The target is ADP-heptose synthase from Brevibacillus.

Target sequence: MSKPFVIEAIMLAIYGELMAPSQPVEYLIPASTIYELDEFIQSPEPIMPLAGDDQYVRKVMQEMSKFFSDPFNRKRLEKGLIAPWSKVPFTFPNGVTLTIVNGEDNAMWGEIFDPVETQLLLTSIRFEVPMITDQPDFQDRILEYVVPVQFYDVEDFEFALEQGISLKELQEP

Starting nanobody, numbered sequentially along the chain: QLQLVESGGGLVQAGGSMRLSCAASRNIIDYTLGWHRQAPGKQRELVAKINPRVAEYADSVKGRFTISRDNTKNTVYLQMNSLKVEDTAVYYCAAKRRHLYGVYWGQGTQVTVSS

All structures and binding effects described here are computed predictions, and none is a measurement.

Q: In step 1, how does the binder's R97H variant fare against the target compared with the starting design?

A: It is predicted to fare worse. Arg97, in the binder's CDR3 loop, forms salt bridges with target Glu36 and Glu39 and rests against Phe40. Histidine keeps only the Phe40 contact, probably because it is shorter and mostly uncharged. The starting design remains the parent sequence, the best design so far and the basis for the next substitution.

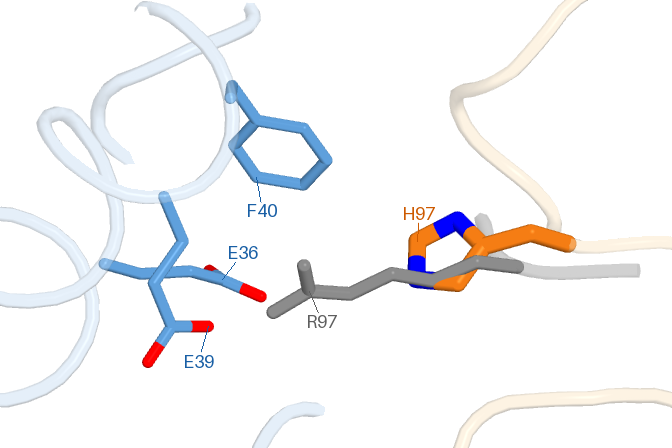
R97H near target Glu36, Glu39 and Phe40, with the old side chain in gray, the new one in orange and target residues in blue. The close-ups each come from a single predicted structure, whose polar contacts are dashed; the text follows the consensus of the predictions, so the two can differ.

Q: In step 2, in which direction do K49N and R98Y together push binding?

A: Sharply downward, by prediction. In the parent sequence, CDR2 Lys49 pairs with target Asp137, while CDR3 Arg98 forms salt bridges with target Glu8, Glu36 and Asp114. The variant cannot be placed reliably on the target, so its contacts are unknown. Losing positive charge against this acidic surface is a plausible cause, but the two effects cannot be separated. Both substitutions are dropped.

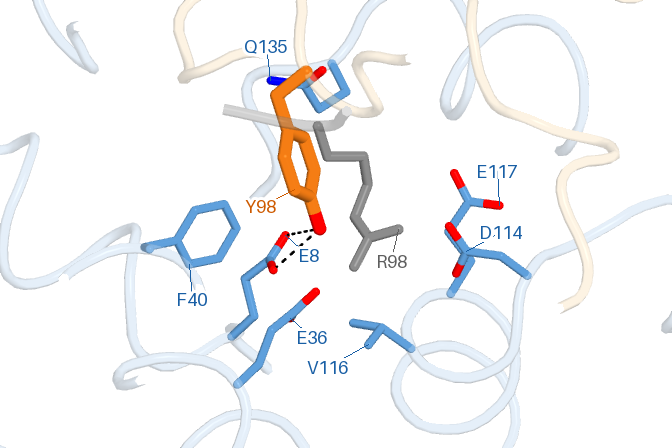
R98Y among target residues including Glu8, Glu36, Asp114 and Val116.

Q: Does the I29Y variant of step 3 bind more tightly or more loosely than the parent sequence?

A: Neither; it is expected to bind about as well. Neither isoleucine nor tyrosine makes a lasting target contact from this CDR1 position, so the added ring appears to have little to work with. Ile29 stays.

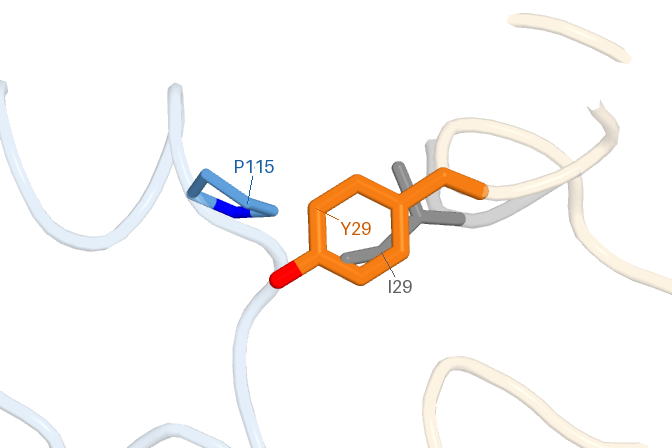
I29Y with target Pro115.

Q: How does D30R, in step 4, change affinity for the target?

A: Predicted affinity is essentially unchanged. CDR1 Asp30 sits near target Glu39, a like charge. Arginine instead forms salt bridges with target Glu36 and Glu39 and touches Val116, but the bridge from binder Lys49 to target Asp137 disappears. The gains and the loss may cancel, and the substitution is not kept.

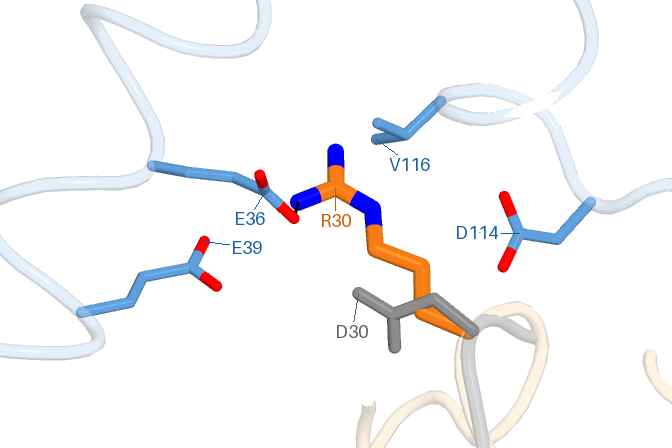
D30R with target Glu36, Glu39, Asp114 and Val116.

Q: In step 5, does R98H strengthen or weaken the complex?

A: It weakens the modelled complex. Histidine still touches target Val116, but gives up arginine's salt bridges to Glu8, Glu36 and Asp114 and its contact with Gln135. A new bridge between binder Arg53 and target Glu111 apparently cannot compensate. This acidic cluster seems to need a long, positive side chain, and Arg98 stays.

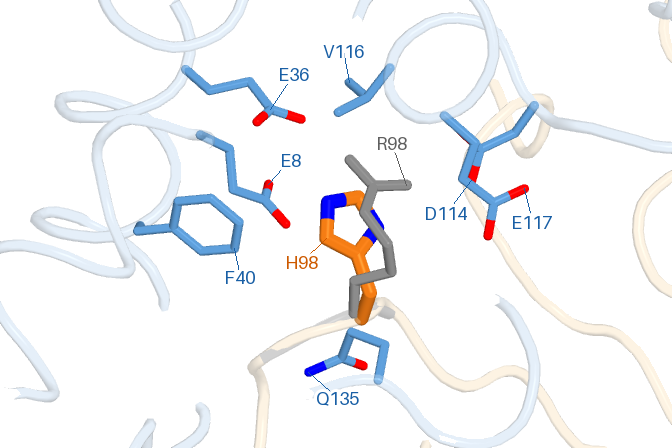
R98H among target residues including Glu8, Glu36, Asp114, Val116 and Gln135.

Q: How does the R97Y variant of step 6 fare beside the parent sequence?

A: It fares worse in the prediction. Tyrosine lies against target Phe40 and hydrogen-bonds to Glu36, but the salt bridges to Glu36 and Glu39 are gone. A neutral hydroxyl seems a poor replacement for a positive charge here, so the parent sequence is unchanged.

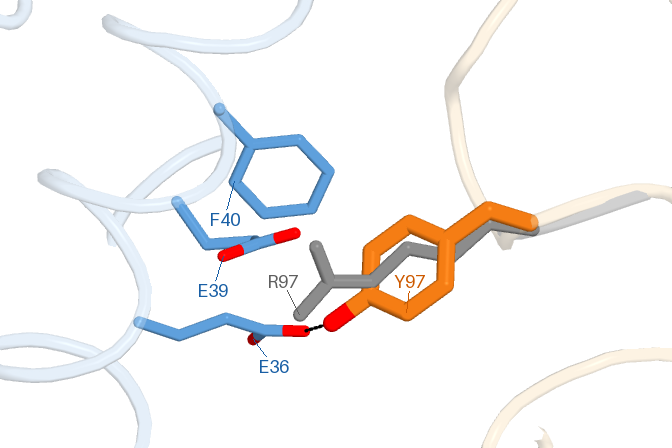
R97Y with target Glu36, Glu39 and Phe40.

Q: In step 7, which way do N51H and Y101Q together move binding?

A: Upward, by prediction. In CDR2, Asn51 only grazes the target, whereas His51 hydrogen-bonds to target Asp114 and presses against it and Arg141. In CDR3, Gln101 preserves tyrosine's backbone hydrogen bond with target Pro46 and its contacts with Pro46, Met48 and Pro49. It also touches target Ile47 and hydrogen-bonds to that residue's backbone.

Either substitution, or both, could explain the gain, which comes even though binder Asp30 now lies near the like charge of target Asp114. Both enter the parent sequence.

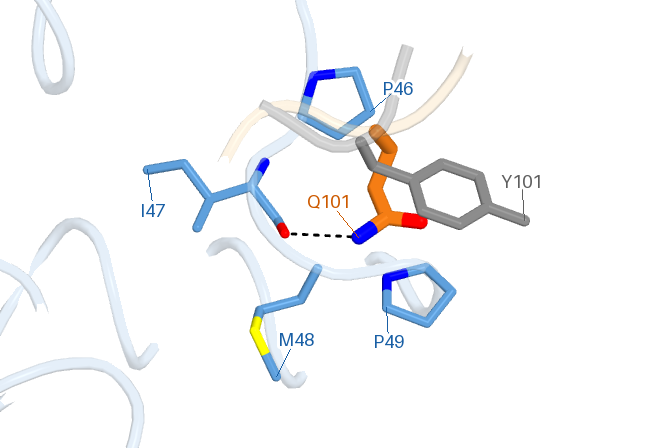
Y101Q with target Pro46, Ile47, Met48 and Pro49.

Q: With R97V in step 8, does the binder hold the target more tightly or more loosely?

A: Far more loosely, as modelled. Valine is short and nonpolar and makes no stable target contact, losing both the bridges to target Glu36 and Glu39 and the packing against Phe40. Histidine and tyrosine at least reach Phe40, which may explain their milder penalties. Arg97 stays.

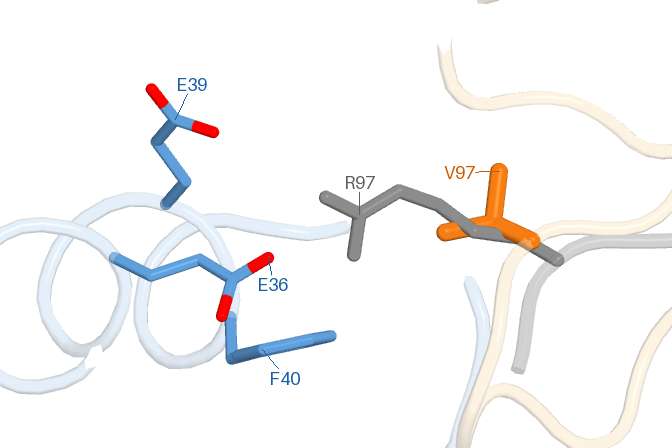
R97V with target Glu36, Glu39 and Phe40.

Q: What does R98D do to affinity in step 9?

A: It lowers predicted affinity greatly, and no dependable binding arrangement emerges. Aspartate would put a negative charge where arginine pairs with target Glu8, Glu36 and Asp114, probably turning attraction into repulsion. The substitution is dropped.

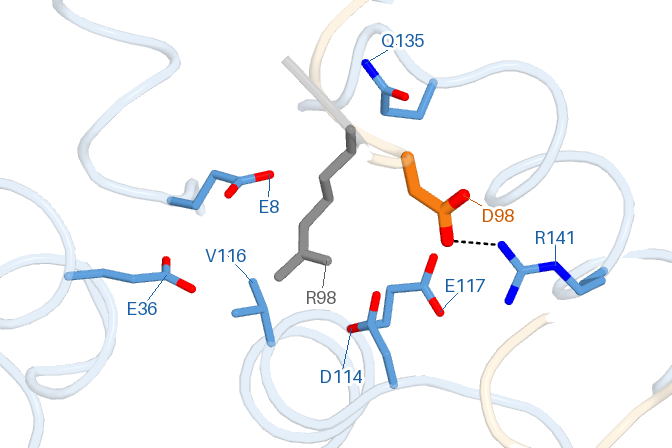
R98D among target residues including Glu8, Glu36, Asp114 and Glu117.

Q: Does D30T, in step 10, strengthen or weaken the complex?

A: It is predicted to strengthen it. Binder Asp30 lies close to target Glu36 and Asp114 in the parent sequence. Small, neutral threonine removes that opposition of charges and settles against Asp114. Relief of repulsion is a likely benefit. Arginine also removes the negative charge in step 4, but in a different parent sequence and with a salt bridge lost elsewhere. D30T is carried forward.

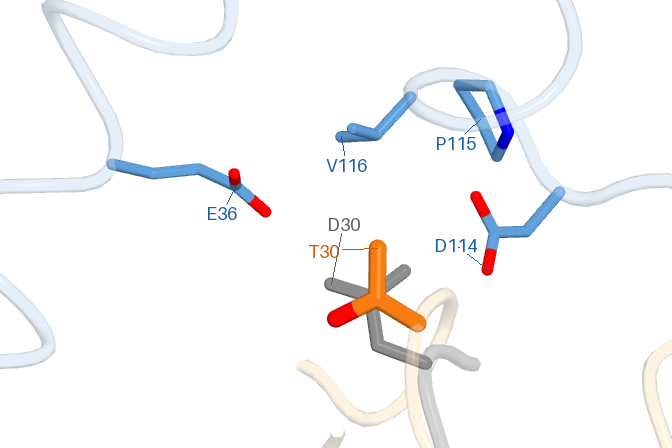
D30T with target Glu36, Asp114, Pro115 and Val116.

Q: In step 11, how does the P52A variant compare with the parent sequence?

A: It is computed to fare better. CDR2 Pro52 touches target Glu111, Ile112 and Phe113, and alanine keeps the hydrophobic contacts with Ile112 and Phe113. Next door, binder His51 gains packing against target Glu117 and Arg141. Replacing the rigid proline ring with a methyl group may let the loop sit more snugly. P52A joins the parent sequence.

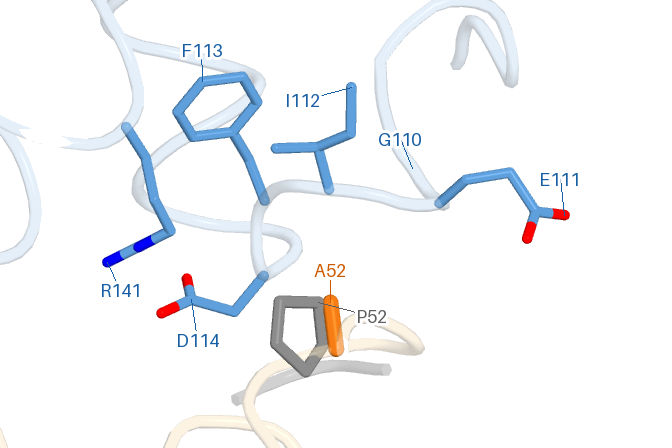
P52A among target residues including Glu111, Ile112, Phe113 and Arg141.

Q: In which direction do G102N and Y104R push binding in step 12?

A: Nowhere much; predicted binding stays put. In CDR3, Gly102 only brushes target Glu45, and asparagine is similarly marginal beside Glu45 and Pro46. Binder Arg104 keeps tyrosine's contact with target Glu45 and adds a salt bridge to it, while binder Leu100 loses touch with target Ser43. The pair brings no net gain despite the new bridge, and neither substitution is kept.

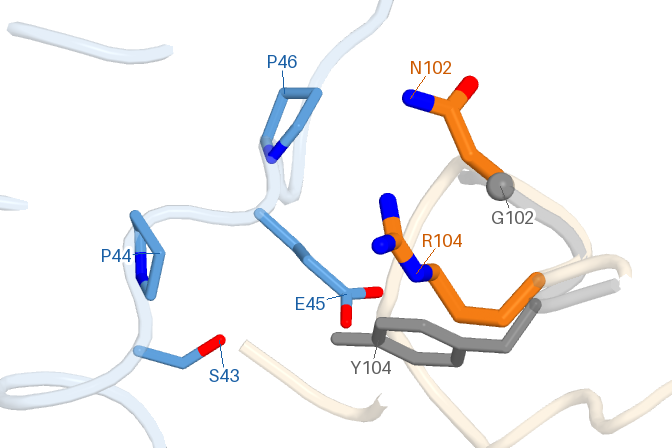
Y104R and G102N with target Ser43, Pro44, Glu45 and Pro46.

Q: In step 13, do H51Q and Q101E together make binding tighter or looser?

A: Looser, according to the prediction. Binder His51 hydrogen-bonds to target Asp114 and Glu117. Glutamine bonds to target Asp137 instead, though it still touches Arg141. Binder Glu101 retains the backbone bond with target Pro46 but loses the Ile47 contacts and brings negative charge to an acidic target. Either substitution could be responsible, and both are dropped.

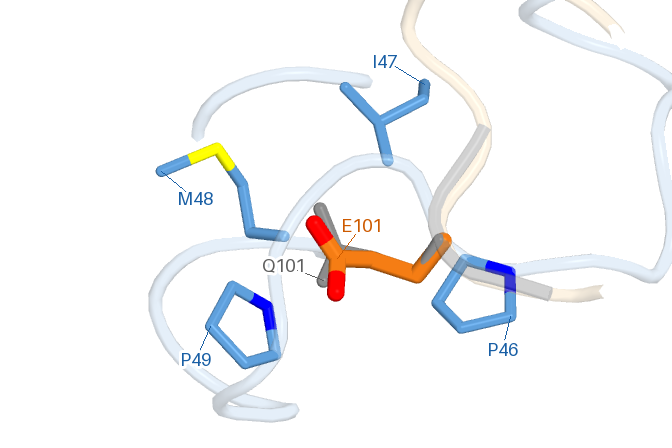
Q101E with target Pro46, Ile47, Met48 and Pro49.

Q: How does A52K affect affinity in step 14?

A: It lowers computed affinity steeply. Lysine keeps the contacts with target Ile112 and Phe113, reaches Asp114 and hydrogen-bonds to the backbone of Gly110. However, binder His51 loses its hydrogen bond to target Asp114. The long side chain may disturb its neighbor, although the contacts alone do not account for so large a fall. Ala52 stays.

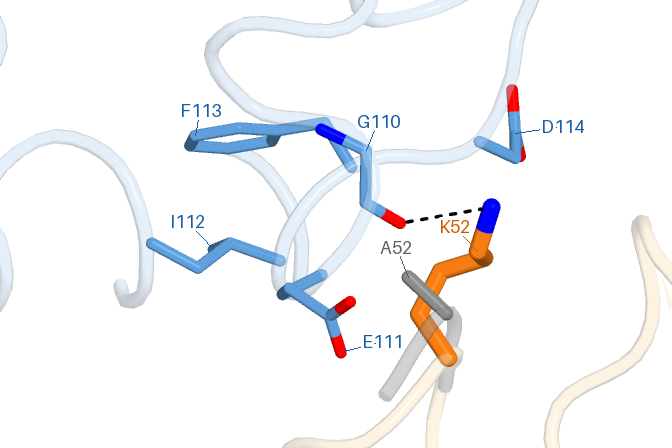
A52K with target Gly110, Glu111, Ile112, Phe113 and Asp114.

Q: In step 15, does Q101M strengthen or weaken the complex?

A: It is predicted to do neither. Methionine keeps the backbone bond with target Pro46 and lies along Pro46, Ile47, Met48 and Pro49, but lacks glutamine's hydrogen bond to the Ile47 backbone. That bond may matter little, or nonpolar packing may make up for it. Gln101 stays.

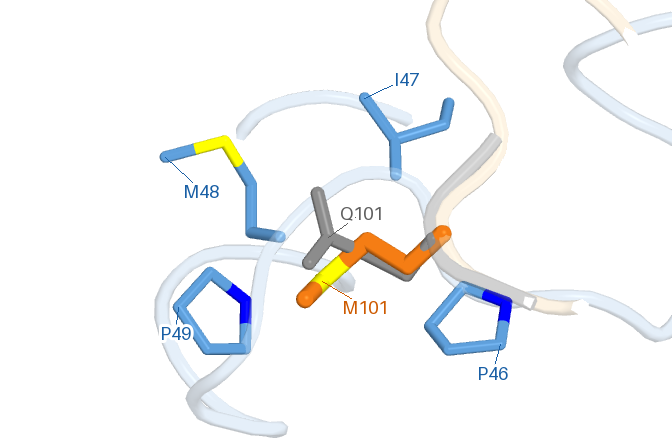
Q101M with target Pro46, Ile47, Met48 and Pro49.

The best design overall is the parent sequence reached in step 11, carrying D30T, N51H, P52A and Y101Q. It is predicted to bind far better than the starting nanobody, and its interface is modelled with confidence.

Final sequence: QLQLVESGGGLVQAGGSMRLSCAASRNIITYTLGWHRQAPGKQRELVAKIHARVAEYADSVKGRFTISRDNTKNTVYLQMNSLKVEDTAVYYCAAKRRHLQGVYWGQGTQVTVSS

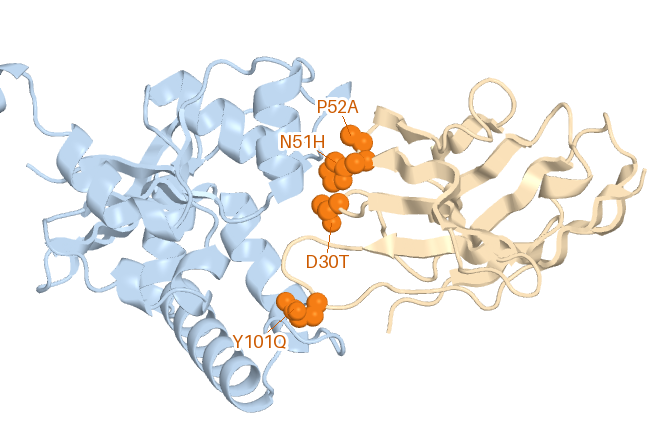
The whole final complex, with the target in pale blue, the binder in pale orange and side chains that differ from the start as orange spheres.

The predictions favor a binder that meets this acidic target with arginine at CDR3 positions 97 and 98. In the final design, Arg97 pairs with target Glu36 and Glu39, and Arg98 with target Glu8, Glu36, Asp114 and Glu117. Binder His99 and Leu100 add contacts around target Phe40, though no alternatives are tested. Position 101 accepts glutamine or methionine, both flexible, uncharged side chains that lie along target Pro46 to Pro49.

Elsewhere in the binder, the predictions favor small, neutral threonine at 30 and alanine at 52, the latter against target Ile112 and Phe113. Histidine at 51 appears well suited to target Asp114 and Glu117, although its effect is never isolated. They argue against replacing either CDR3 arginine, placing negative charge near the target's acidic cluster, or putting a long lysine at 52. Added salt bridges do not guarantee better predicted binding, so each is best weighed against the contacts lost with it.